# Substitutions in a minibinder against a Paenibacillus FeS cluster biogenesis domain-containing protein

The target is an FeS cluster biogenesis domain-containing protein from Paenibacillus.

Target sequence: MQITLDQAAKEMISRQLGDQEGQLRLVYDTEGCGCYGITVLHIVNKPQPHDEKLLNDDFPFWVDPQHAVFYEDQLTLKGEPVTRSFKLSGQSQSYNLNMRLEDQR

Starting binder: RRKLPNATEAEKEEEIQRYAKHGIYALRLAFAQLRAASGRVSLAELLDAAEDTERQFAERLAKRLVVPLDSEVVRRFRREFRRRAEEAIREFQ

Binding is never measured here; all structures and outcomes are computed predictions.

(1) With Y19→F and Y25→D, predicted affinity improves over the starting binder. Binder Y25 lies against target Y28, C35, Y36 and F70; the shorter D25 still touches Y36 and hydrogen-bonds to Y28 and the G37 backbone. Binder F19, also in helix 1, keeps target V69 and adds F70. The pose shifts: binder R1 loses its salt bridge to target D73, while binder R2 gains one to target E52. Neither substitution can take sole credit, and both enter the current lead.

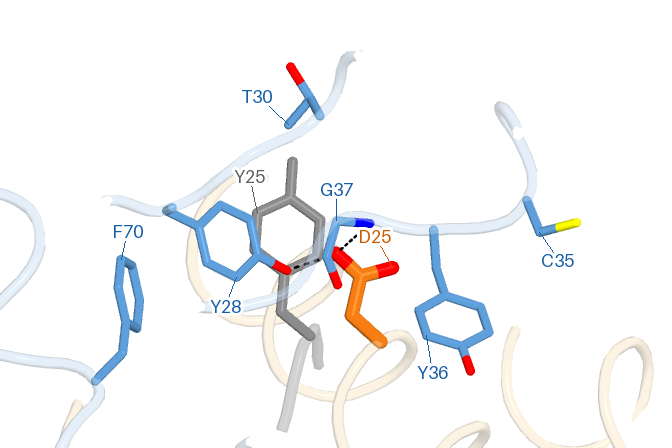
Y25→D near target Y28, Y36, G37 and F70, with the old side chain gray, the new one orange and target residues blue. Only one of the repeated predictions is pictured each time, with dashes for its possible hydrogen bonds; the discussion ignores those that don't recur across predictions.

(2) When R18→F, L29→T and F57→W are introduced, predicted affinity falls sharply, and no reliable complex is modelled. In the current lead, R18 hydrogen-bonds to the target Q66 backbone, L29 rests against target Y95 and L97, and F57 in helix 2 grazes target F70. Phenylalanine cannot donate that bond and threonine offers less nonpolar surface, so either may contribute.

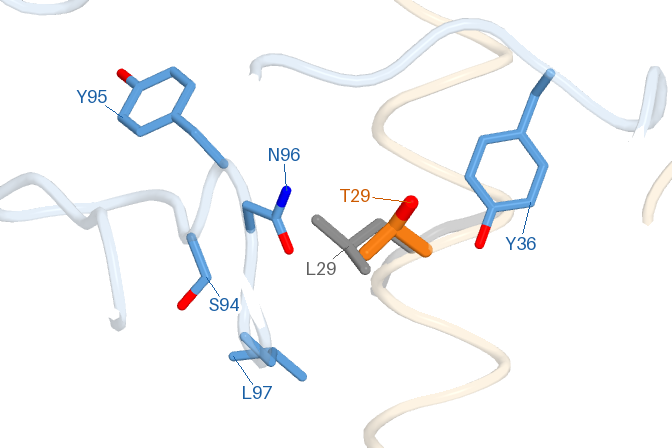
L29→T, overlaid on the earlier pose, near target Y36, Y95 and L97.

(3) For R18→E, F57→L and R64→H, predicted binding is much weaker than in the current lead, with no dependable pose. Binder R18 and R64 both hydrogen-bond to target Q66. Reversing the charge of one and shortening the other could undo this attachment, although the loss of the ring at 57 may also count.

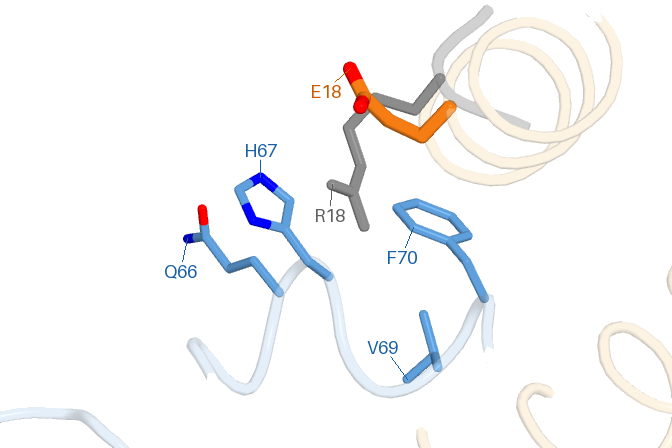
R18→E near target Q66, V69 and F70.

(4) The substitutions D25→N and A26→R leave the predicted hold far looser and the pose uncertain. Asparagine removes the charge from a binder residue that bonds to target Y28 and G37. Arginine adds bulk and positive charge where binder A26 only brushes target Q93. Their effects cannot be separated.

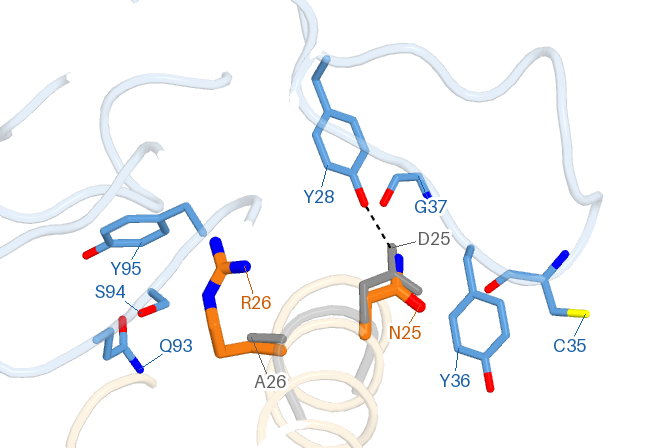
D25→N and A26→R near target Y28, G37 and Q93.

(5) Provided R1→W and L29→Y are present, the hold is expected to loosen greatly, and the binder cannot be placed with confidence. Binder R1 now makes only glancing contact with target P65 and Q66. Suspicion therefore falls more on position 29, where tyrosine may fit target Y95 and L97 less well than leucine.

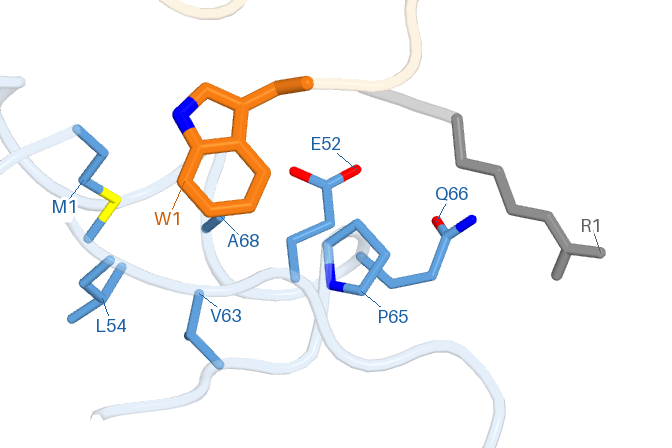
R1→W, overlaid on the earlier pose, near target E52, P65 and Q66.

(6) With R18→L and Q33→Y, predicted affinity declines steeply from the current lead, and no credible pose emerges. Leucine cannot make binder R18's hydrogen bond to target Q66. Binder Q33 bonds to target S94 and touches L97, and a rigid ring may be awkward beside this loop.

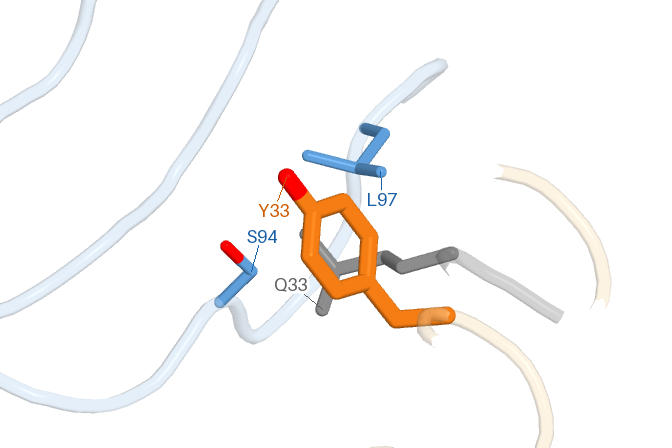
Q33→Y near target S94 and L97.

(7) When R2→F and R18→L go into the binder, predicted affinity falls. Binder R2 contacts target M1, A68 and V69 and forms a salt bridge with E52, whereas F2 merely touches E52. Binder L18 trades the Q66 bond and F70 contact for target V69, and binder D25 and Q33 lose bonds to target G37 and S94. These polar losses plausibly explain the decline. Since L18 still permits a pose here, Q33→Y probably contributes to the previous result.

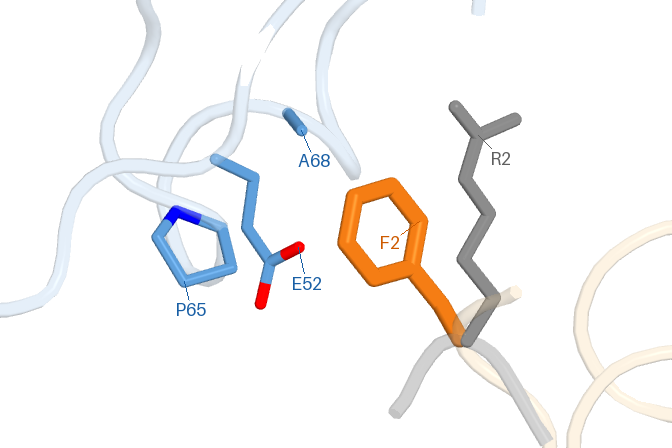
R2→F near target E52, P65 and A68, with the old binder overlaid on the new pose.

(8) The mutant carrying H22→Y, D25→Y and L29→P has greatly weakened predicted binding and no trustworthy pose. It enlarges binder residue 22, which meets target Y28 and F70, and removes the carboxylate that bonds to target Y28 and G37. Proline may also distort helix 1 where it faces target Y95.

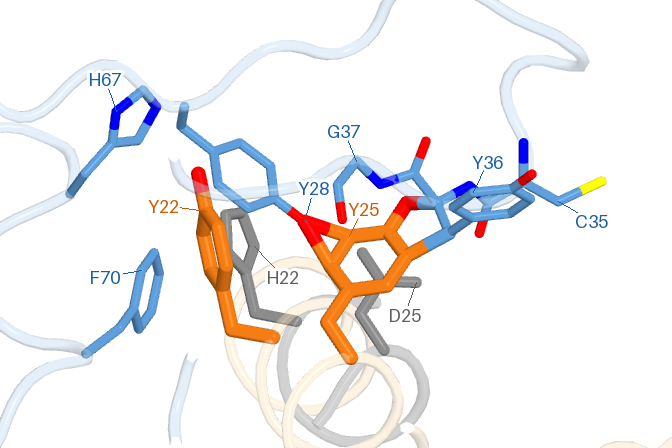
D25→Y and H22→Y near target Y28, Y36, G37 and F70.

(9) The substitution R28→F makes the predicted hold tighter. Both old and new binder residues lie against target Y36, but a phenyl ring probably complements that tyrosine better than a flexible, charged chain. Binder D25 also settles against target G37, and binder K63 gains a salt bridge to target D73. This mutant becomes the current lead.

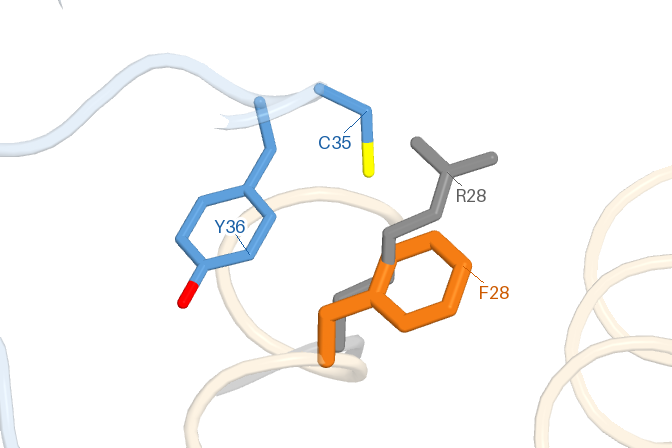
R28→F near target C35 and Y36.

(10) With H22→D, L29→V and F57→M present, the hold is predicted to loosen drastically, leaving the pose unresolved. In the current lead, H22 meets target Y28 and F70, L29 spans target S94, Y95 and L97, and F57 touches target F70. A carboxylate, a shorter branch and the loss of a ring may all cover these largely aromatic surfaces poorly.

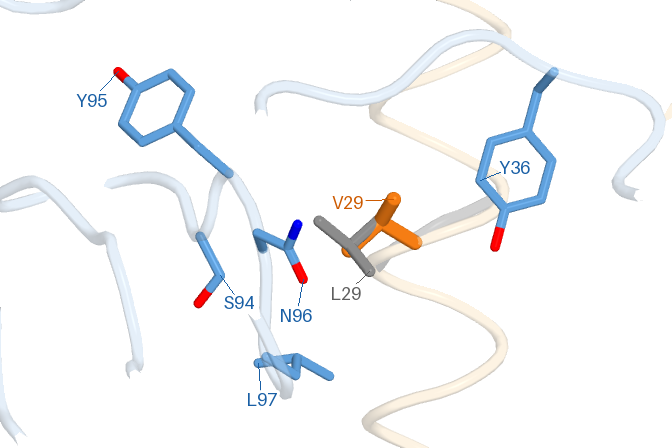
L29→V, overlaid on the earlier pose, near target S94, Y95 and L97.

(11) For A26→P, predicted affinity declines from the current lead. Binder P26 sits more closely against target Q93 than alanine does, and binder H22 gains a hydrogen bond to target Y28, so the contacts do not explain the decline. Proline lacks a backbone NH and may strain helix 1.

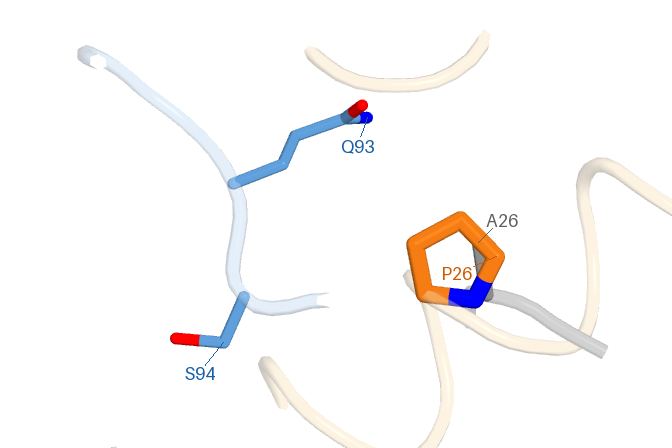
A26→P near target Q93 and S94.

(12) When R1→S, H22→F and A26→Q are introduced, predicted affinity rises. Binder F22 retains target Y28 and F70 and extends to Y71 and Y95, an aromatic cluster that should suit a nonpolar ring. Where alanine only grazes target Q93, binder Q26 hydrogen-bonds to the S94 backbone and touches Y95. S1 remains peripheral, while binder Q56 and E91 gain bonds to target S92 and Y36, respectively. The gain belongs to the substitutions jointly, and all pass into the current lead.

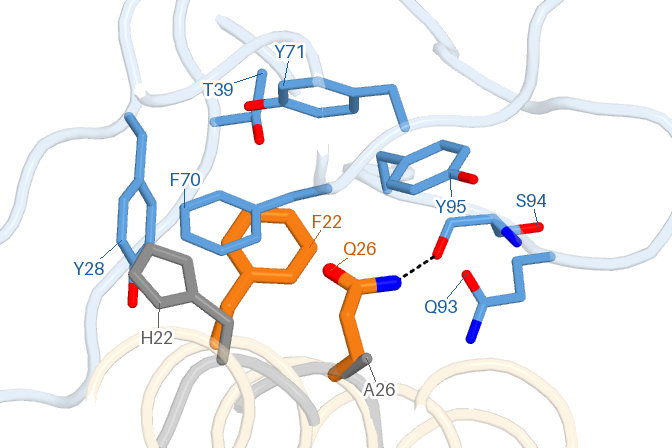
H22→F and A26→Q near target Y28, F70, Y71, S94 and Y95.

(13) For E14→R, predicted binding is essentially unchanged. Neither side chain makes lasting contact with the target, which probably explains why the charge reversal is tolerated. Binder E91 loses its bond to target Y36 at no evident cost. The current lead keeps E14.

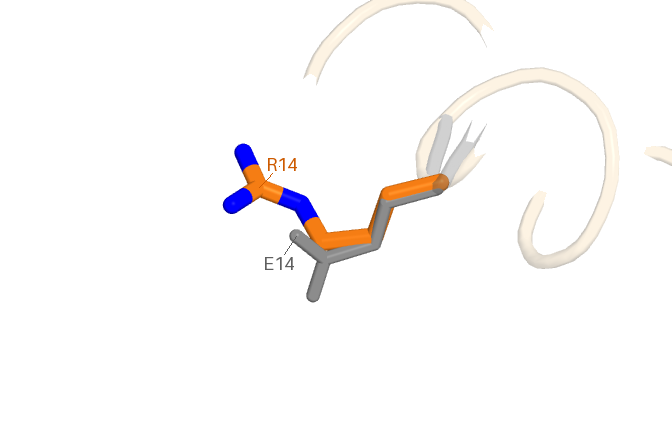
E14→R, with no target residue close enough to draw.

(14) Together, R18→I and Q56→K make the predicted hold much looser. Binder I18 keeps target F70 but loses the Q66 bond, while binder K56, like the glutamine it replaces, bonds to target S92. Binder R2 also loses target M1, A68 and E52. The losses suggest that position 18 matters more, although it is not isolated.

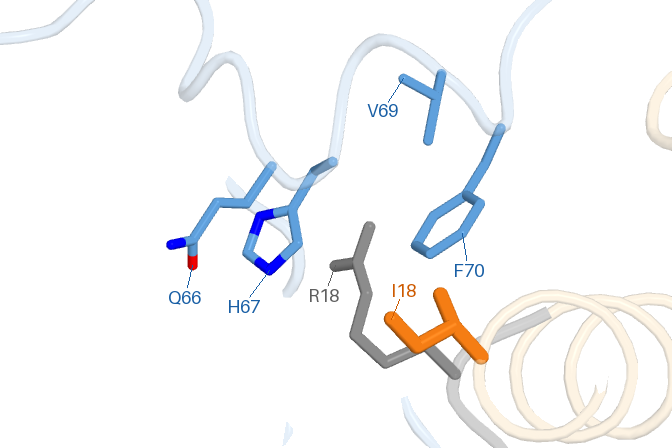
R18→I near target Q66, V69 and F70.

(15) With Q33→D present, the predicted hold stays about the same. Binder D33 keeps target L97 but drops the hydrogen bond to S94, suggesting that this bond is dispensable. Binder F22 and L29 lose contact with target Y95, perhaps offset by a new bond from binder Q26 to its backbone. The substitution is not retained.

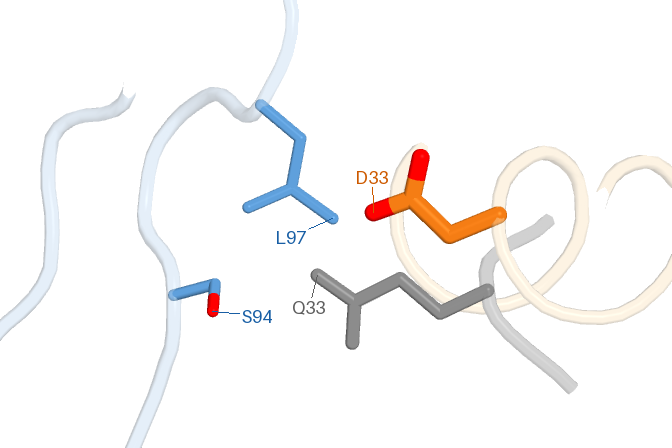
Q33→D near target S94 and L97.

(16) With R18→Q, F22→Y and E91→D, predicted affinity drops far below the current lead. Binder Q18 loses the target Q66 bond and only skims F70. Binder Y22 keeps target Y28 and F70 and bonds to H67, but gives up Y71 and Y95, perhaps because its hydroxyl suits the cluster poorly. Binder D91 no longer reaches target Y36, a loss tolerated in mutant 13, so the other substitutions are likelier causes.

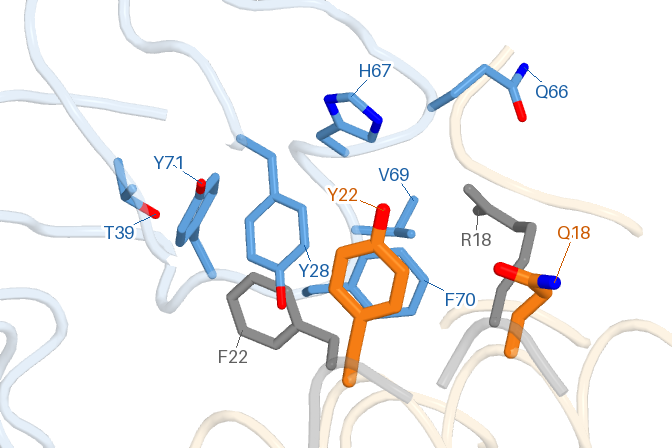
F22→Y and R18→Q near target Y28, Q66, H67, F70 and Y71.

(17) When V41→P goes into the binder, predicted affinity holds roughly level. This loop position has no persistent target contact before or after, and loops often accommodate proline more readily than helices. The current lead keeps V41.

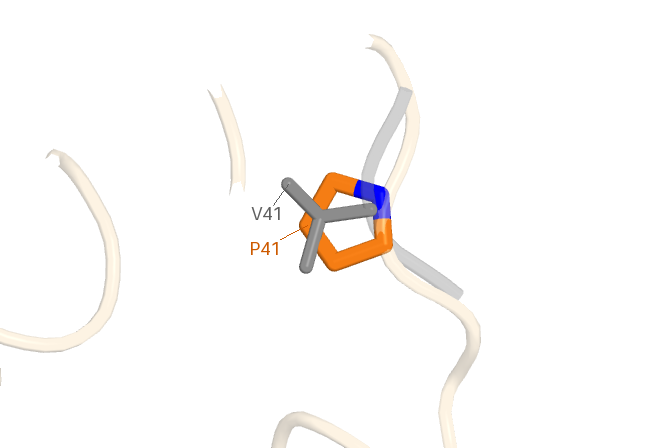
V41→P, with no target residue close enough to draw.

(18) For F22→L, predicted binding is greatly weakened. Binder F22 contacts target Y28, F70, Y71 and Y95, whereas L22 reaches only V69. The pose shifts, with binder R2 leaving target A68 and V69 and binder R18 leaving F70. Hydrophobicity alone appears insufficient here; the size and flat face of the ring probably matter.

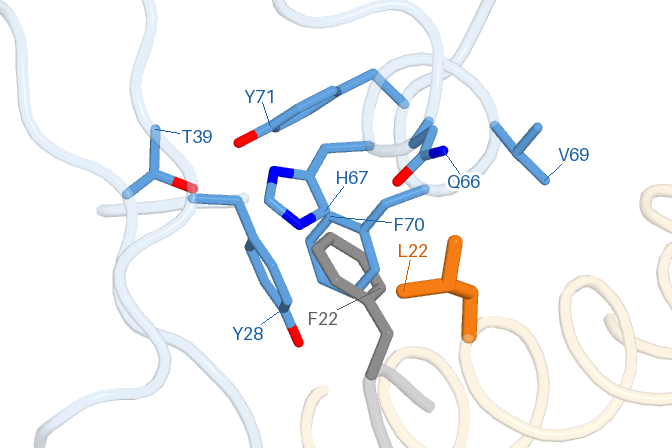
F22→L near target Y28, V69, F70 and Y71.

The best design is mutant 12, which carries R1→S, Y19→F, H22→F, Y25→D, A26→Q and R28→F. Its interface is modelled with confidence, and its predicted binding is far better than that of the starting binder.

Final binder: SRKLPNATEAEKEEEIQRFAKFGIDQLFLAFAQLRAASGRVSLAELLDAAEDTERQFAERLAKRLVVPLDSEVVRRFRREFRRRAEEAIREFQ

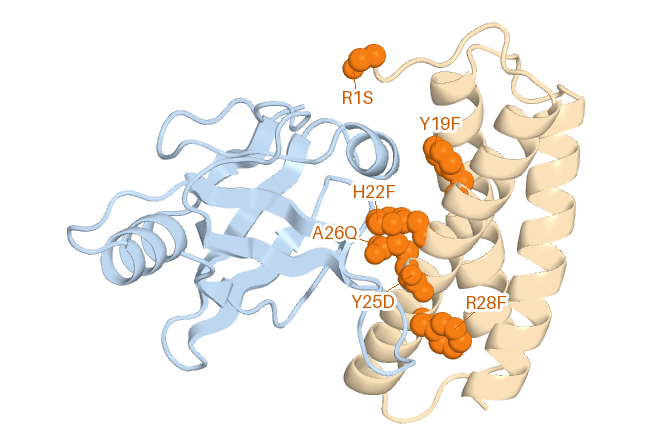
The final complex, with the target pale blue, the binder pale orange and side chains that differ from the start as orange spheres.

The predictions favor a binder whose first helix presents nonpolar rings to the target's aromatic residues. Single substitutions support phenylalanine at binder position 22, among target Y28, F70, Y71 and Y95, and at position 28, against target Y36. Binder F19 on target V69 and F70, and L29 on target Y95, extend this surface, although their evidence comes from combined substitutions.

With the same caveat, the predictions favor polar residues around it: aspartate at binder position 25 for target Y28 and G37, glutamine at 26 for the target S94 backbone, arginine at 18 for the target Q66 backbone, and arginine at 2 for target E52. Helix 2 adds polar links from binder Q56, R60, K63 and R64. Binder positions 14 and 41 tolerate the changes tried, and 33 accepts aspartate. The predictions disfavor leucine at 22 and proline at 26, and every mutant that replaces binder R18, D25 or L29 is predicted to bind more weakly.